# Mutational analysis of a nanobody against a DUF465 domain-containing protein

Target, a DUF465 domain-containing protein: MESNLHSPERRLIELRMEHADLDALIDRAGQESPVDELMMRRLKKRRLSLRDEIARLELVLDPKEPA

Starting nanobody, numbered sequentially along the chain: QVQLVETGGGLVQPGGSLRLSCTASGFTLSNYALRWVRQAPGKGLEWLSGIFPSIDLKTYADSVKGRFTISRDNAKNTLYLQMNSLQPDDTAVYFCAAIRARLGGRILIFSSSSYWGQGTQVTVSS

The two are predicted to dock like this:
């Protein structure tokens, strides 16, 4: 039986888990005093990139599931 | 050789509790974002919980929030999932997964691939 280490379903859940971590990090970073503005900008940019990648993969795997 | 091994699965009655362990060899869990994922019979993968390295940042899916607790023991290189108030719907194969995560220069970096364990069966039945 072949490994599923690179299956599209595992890739999608891995990206969703990274996005969840990133959301929590952004929330935590926003509670710091003082807020590290450069770090916050970089985290938000990464989050947007992940969201785009997730959306593309969702369309490939399940194109009939509208938001 | 890098490996994640889940243990602690088994048969438990509804309302019962179970603690899953995931032990890493060949790498140090402290540098990894850690996750628990399950797959119920005939269903897809469902993310349950995660813990981010170097800070106490834990996340939970709504379906398990309040019942499941993620933790780790760096000295034992082991990730845990404490599962309470188990219901038949919690029956699944439970996997741990680890991806190297680094906050270098205030930039979050995940590696291109993650390690997954082989899974441990949890069955909730009378």

All structures and binding outcomes were predicted from models of the complex, and none was measured.

1. The first candidate carried G105D/I107V in the binder's CDR3, where G105 made a backbone hydrogen bond to target R42 and I107 lay against that arginine. Predicted affinity increased, and the candidate became the parent sequence. D105 kept the hydrogen bond, while V107 only grazed R42. A carboxylate near the arginine may have helped, although neither mutation was tested alone.

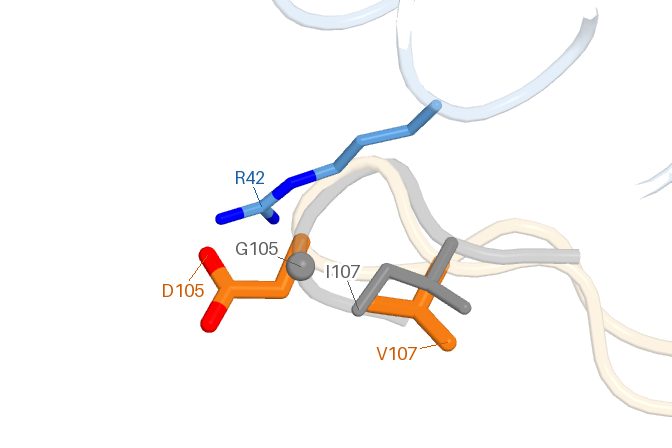
G105D/I107V beside target R42, with old side chains in gray, new ones in orange and target residues in blue. These views use one predicted model apiece and draw its polar contacts as dashes; the text goes by what most predictions agree on, which may be fewer bonds.

2. T59L/R106M replaced a CDR2 threonine that brushed target A20, D21 and A24, and a CDR3 arginine that contacted target D36, L38 and M39, forming a salt bridge with D36. Predicted affinity decreased sharply. The complex could not be modeled reliably, so loss of the salt bridge is only a possible cause.

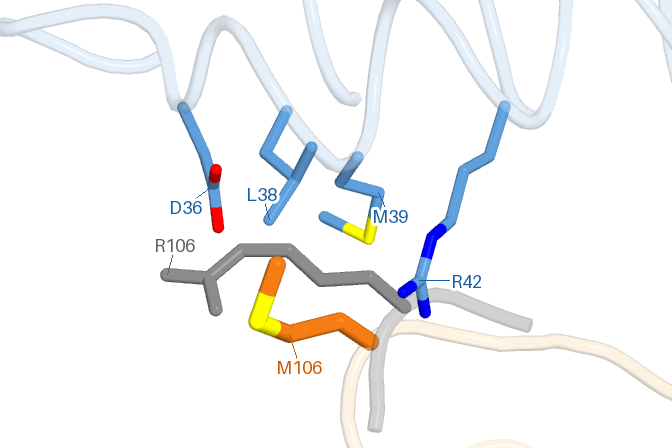
R106M with target D36, L38, M39 and R42.

3. In I109V/F110Y, both in CDR3, I109 had no stable target contact and F110 rested on target E18. Predicted affinity increased, and both mutations were kept. Y110 stayed on E18 and added a hydrogen bond to target D21, while binder L103 came to rest on target L25. The new hydroxyl plausibly contributed, since it offers a donor to the carboxylate without sacrificing the ring.

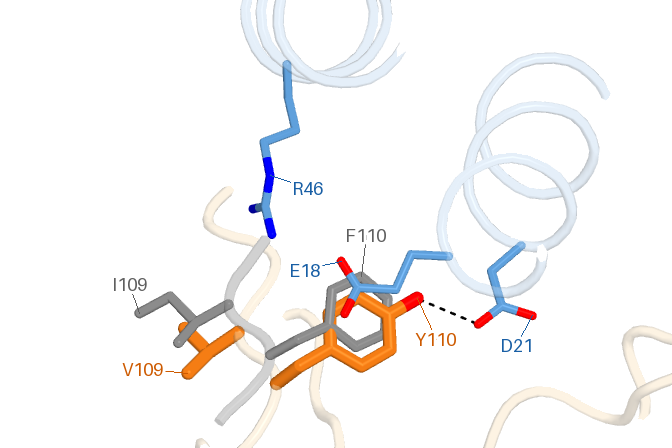
I109V/F110Y with target E18, D21 and R46.

4. F52S/R106H altered a CDR2 ring lying against target D21 and L25, together with the arginine that paired with target D36. A large decrease in predicted affinity followed. No dependable binding geometry emerged, though serine would be expected to cover less surface and histidine to pair poorly with the aspartate.

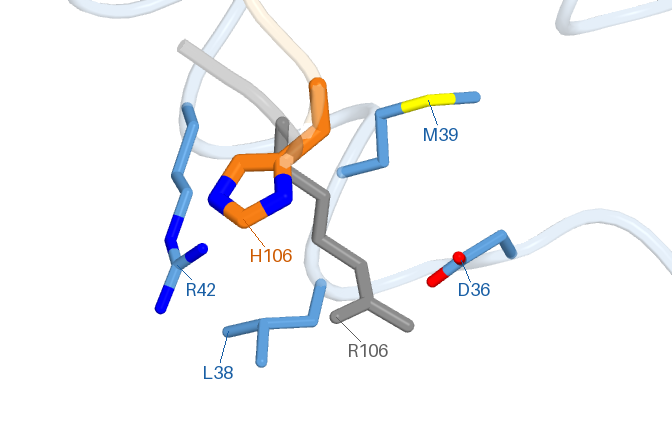
R106H with target D36, L38, M39 and R42.

5. F52L/L103I changed two binder residues that both touched target L25. Predicted affinity decreased. L52 retained only target D21, I103 had no stable contact, and binder R106 lost target D36 and L38. Both replacements were hydrophobic, suggesting that side-chain shape mattered around L25.

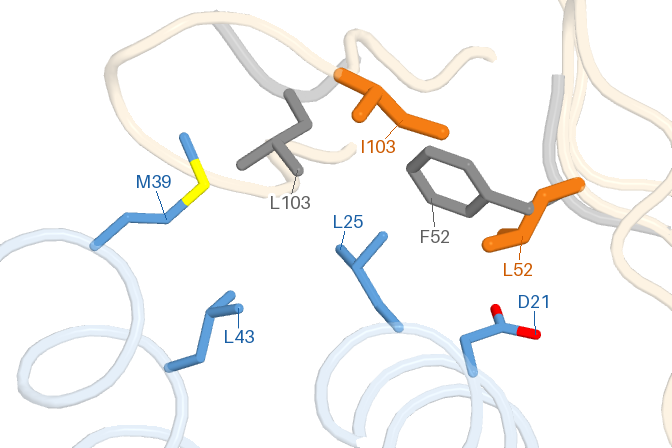
F52L/L103I with target D21, L25, M39 and L43.

6. L57Y/T59M lay in CDR2, where L57 sat against target A24 and L25, and T59 lightly touched target A20 and A24. Predicted affinity decreased greatly, and the binder could not be placed with confidence. The larger side chains may have crowded this face of the target helix.

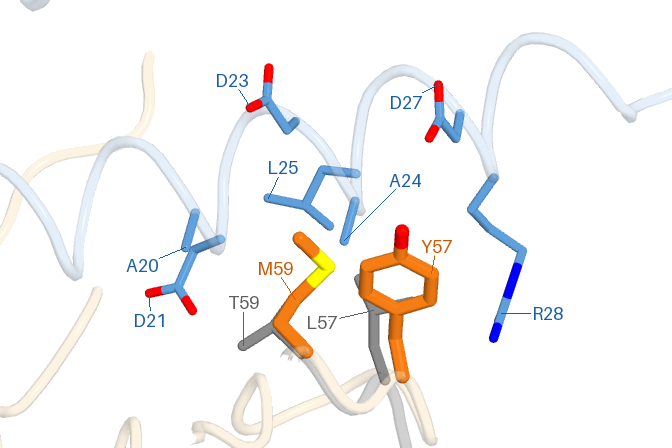
L57Y/T59M laid onto the parent's pose, near target A20, A24, L25 and R28.

7. A33K/L57I combined a change at A33, a CDR1 residue at the edge of target D21, with another at the leucine on target A24 and L25. The decrease in predicted affinity was large. K33 formed a salt bridge with D21, but I57 shifted to target R28, and binder W47, L103 and R106 lost packing against target I13, L25 and D36, respectively. The new ion pair apparently could not offset these scattered losses.

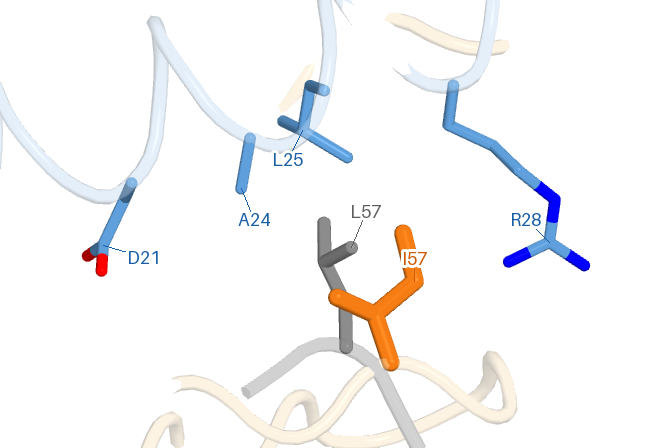
L57I with target D21, A24, L25 and R28.

8. I55L/L108D replaced a CDR2 residue that skimmed target L25 and R28, and a CDR3 leucine that contacted L25 and made a backbone hydrogen bond to target R46. Predicted affinity decreased steeply. L55 remained peripheral, D108 only brushed R46, and binder R106 lost target D36 and L38. A carboxylate was probably ill suited to the nonpolar surface of L25.

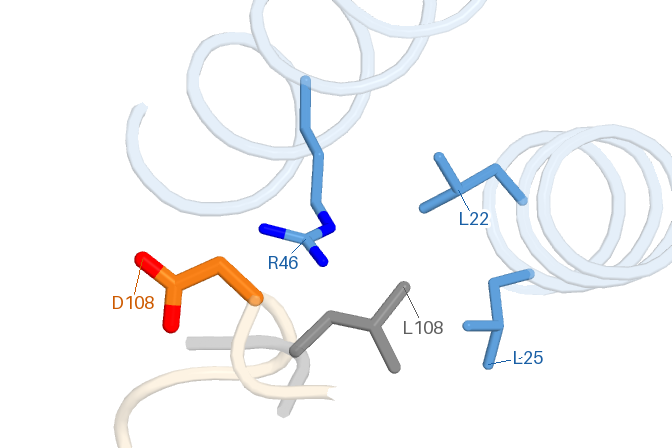
L108D with target L22, L25 and R46.

9. L103G/V107A shortened two CDR3 residues, the first lying on target L25 and the second just reaching target R42. Predicted affinity decreased markedly. G103 made no lasting contact, and A107 grazed target R46. Binder L57 also lost its packing on L25, as did R106 on target D36 and L38, perhaps because a more flexible loop seated the binder less well.

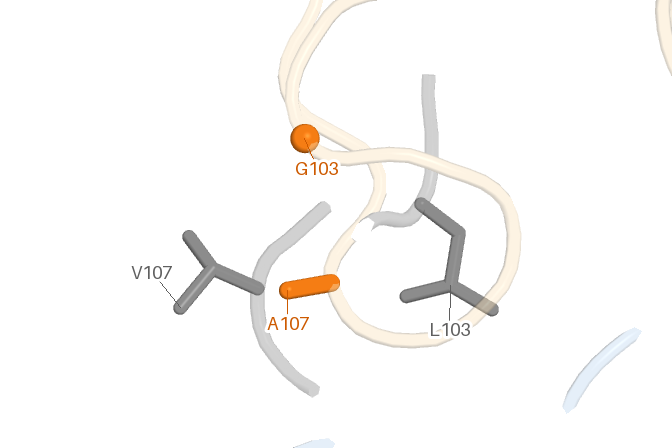
L103G/V107A, with the parent binder laid onto the candidate's pose.

10. R106Y/L108F put aromatic rings in place of the arginine paired with target D36 and the leucine on target L25. The result was a large decrease in predicted affinity. Y106 lay against target L38, M39 and R42, without the salt bridge or the arginine's backbone hydrogen bond to R42. F108 retained L25, binder L103 lost it, and binder L57 gained target R28. Packing seemed a poor substitute for the charge pair.

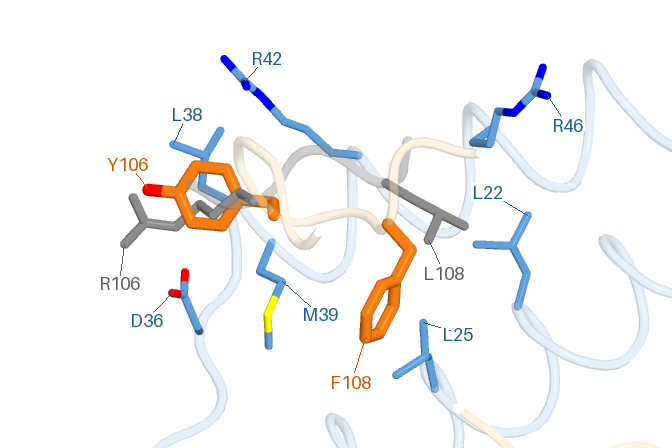
R106Y/L108F with target L25, D36, L38, M39 and R42.

11. L103R/R106H changed the CDR3 residues touching target L25 and D36, respectively. Predicted affinity again decreased sharply. R103 found no steady partner, and H106 made only glancing contact with target M39 and L43. An arginine elsewhere in the loop apparently could not stand in for R106.

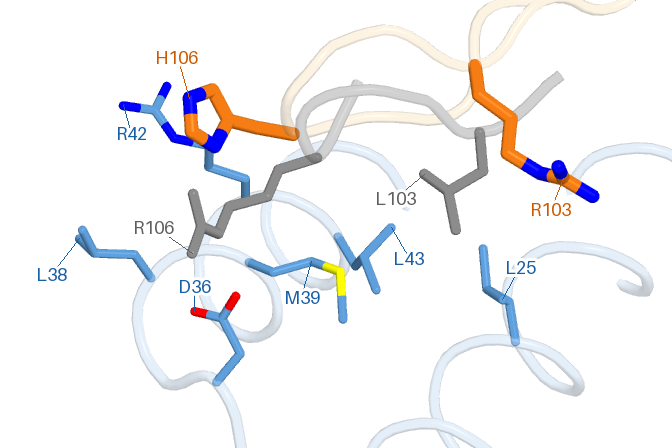
L103R/R106H with target L25, D36, M39 and L43.

12. S54K/L108P altered a CDR2 serine with no stable target contact and the leucine engaging target L25 and R46. Predicted affinity increased, making this the new parent sequence. K54 stayed off the target, whereas P108 nestled against target L22 and L25 and gave up the hydrogen bond to R46. Binder D56 gained a backbone hydrogen bond to target R28, D105 a salt bridge with target R42, and V107 contact with target R46. Binder W47 lost its packing on target I13, as did F52 and L103 on L25. Proline may have stiffened CDR3 in a favorable shape while remaining nonpolar, although its effect was not separated from that of K54.

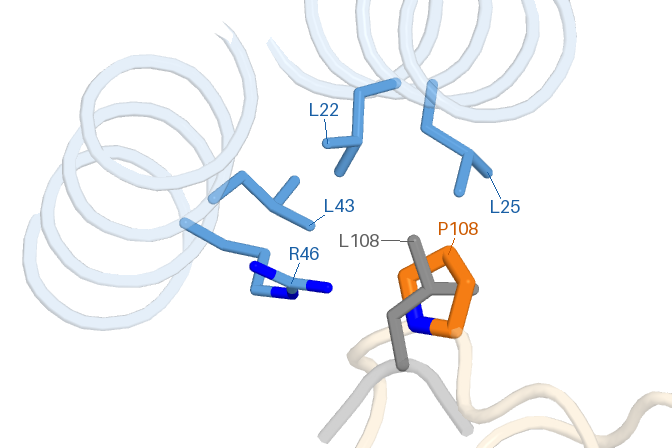
L108P with target L22, L25, L43 and R46.

13. R35Q/D56T replaced the CDR1 arginine that lay on target M17 and formed a salt bridge with target D21, along with the CDR2 aspartate bonded to target R28. Predicted affinity decreased greatly. Q35 kept M17 but lost the salt bridge, while T56 preserved the backbone bond. Binder W47 and I99 gained target I13 and E14, respectively, which seemingly did not compensate for the missing charges.

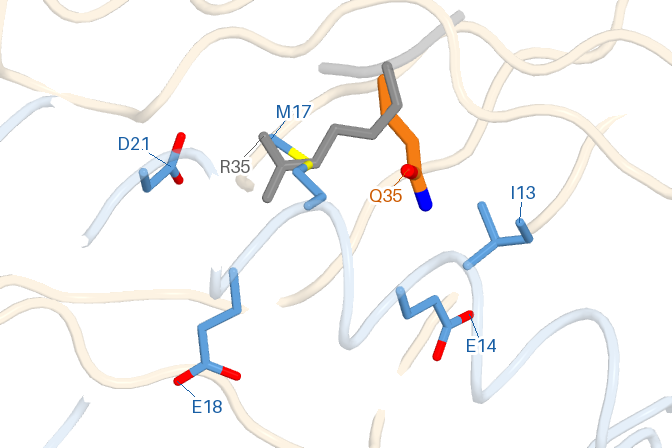
R35Q with target I13, E14, M17, E18 and D21.

14. R35K/D56M varied the same partners of target D21 and R28. Predicted affinity showed another large decrease. K35 kept both target M17 and the salt bridge, but M56 lost its hydrogen bond, and binder W47 and T59 left target A20. Contacts with target I13 and E14 appeared again, as did a backbone bond from binder Y110 to target E18. Arginine's shape or D56 itself may matter, but the contacts do not settle which.

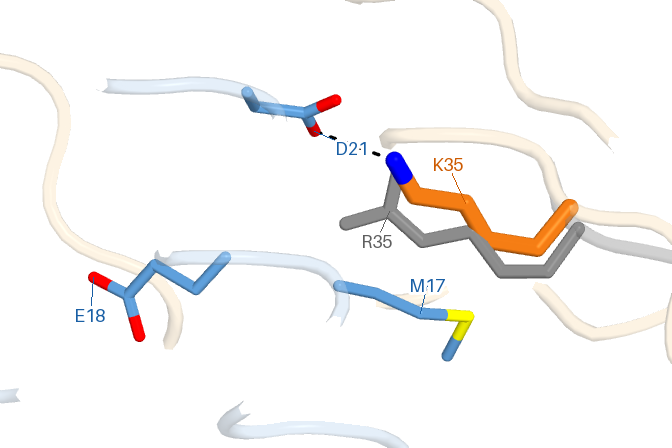
R35K with target M17, E18 and D21.

15. R35H/L103E changed the arginine paired with target D21 and a leucine that now only grazed target L25. Predicted affinity decreased. H35 kept target M17 and hydrogen-bonded to D21, and E103 had no stable contact. Binder W47, F52 and A97 gained target I13, L25 and M17, respectively. The hydrogen bond may have replaced the salt bridge only in part.

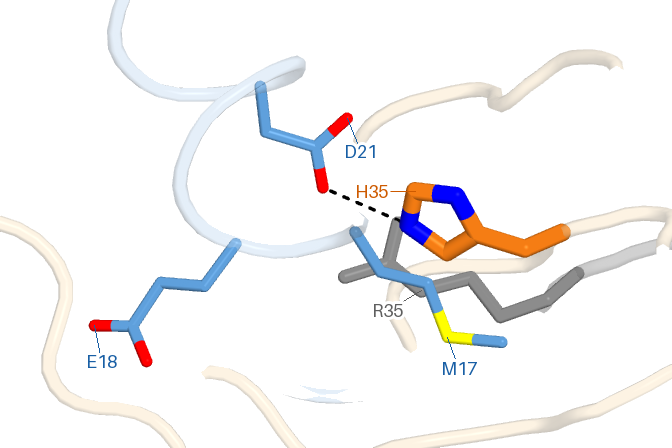
R35H with target M17, E18 and D21.

16. Y110R/S114G replaced the CDR3 tyrosine engaging target E18 and D21, and a serine hydrogen-bonded to target E14. Predicted affinity decreased steeply. With no trustworthy model of the complex, disruption of the hydrogen bonds along this acidic stretch remains a conjecture.

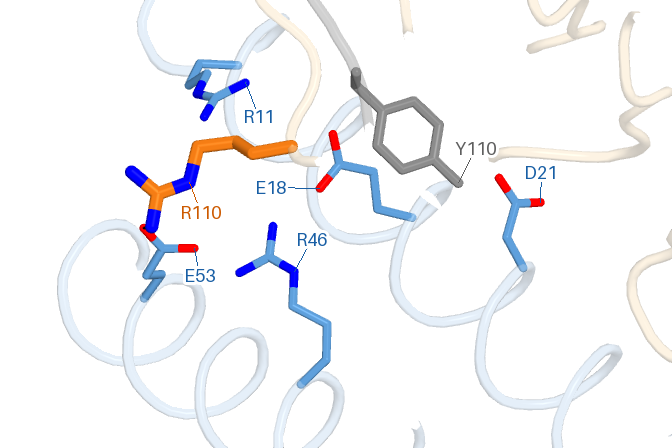
Y110R with target R11, E18, D21, R46 and E53.

The best design was candidate 12, carrying S54K/G105D/I107V/L108P/I109V/F110Y. Its predicted affinity was far higher than that of the starting nanobody, and its interface was modeled with moderate confidence.

Final sequence: QVQLVETGGGLVQPGGSLRLSCTASGFTLSNYALRWVRQAPGKGLEWLSGIFPKIDLKTYADSVKGRFTISRDNAKNTLYLQMNSLQPDDTAVYFCAAIRARLGDRVPVYSSSSYWGQGTQVTVSS

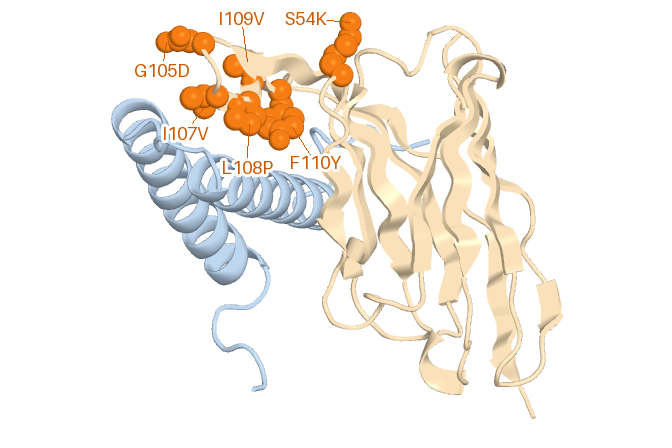
The final complex, with the target in pale blue, the binder in pale orange and the mutated side chains as orange spheres.

The predictions favor a binder that meets the target's acidic residues with well-placed donors and charges: R35 and Y110 for target D21, S114 and W116 for target E14, and R106 for target D36. They also favor an acidic D105 facing target R42, and retention of D56 beside target R28. The nonpolar surface at target L22, A24 and L25 appears to suit the aliphatic L57 and P108, while framework V37, L45 and W47, which were never varied, cover target I13, M17 and A20.

Because mutations came in pairs, individual preferences remain inferences. With that caveat, the predictions argue against replacing binder R35 or R106, enlarging positions 57 and 59 together, shrinking F52, placing a charge at 108 or 110, or introducing glycine at 103 or 114.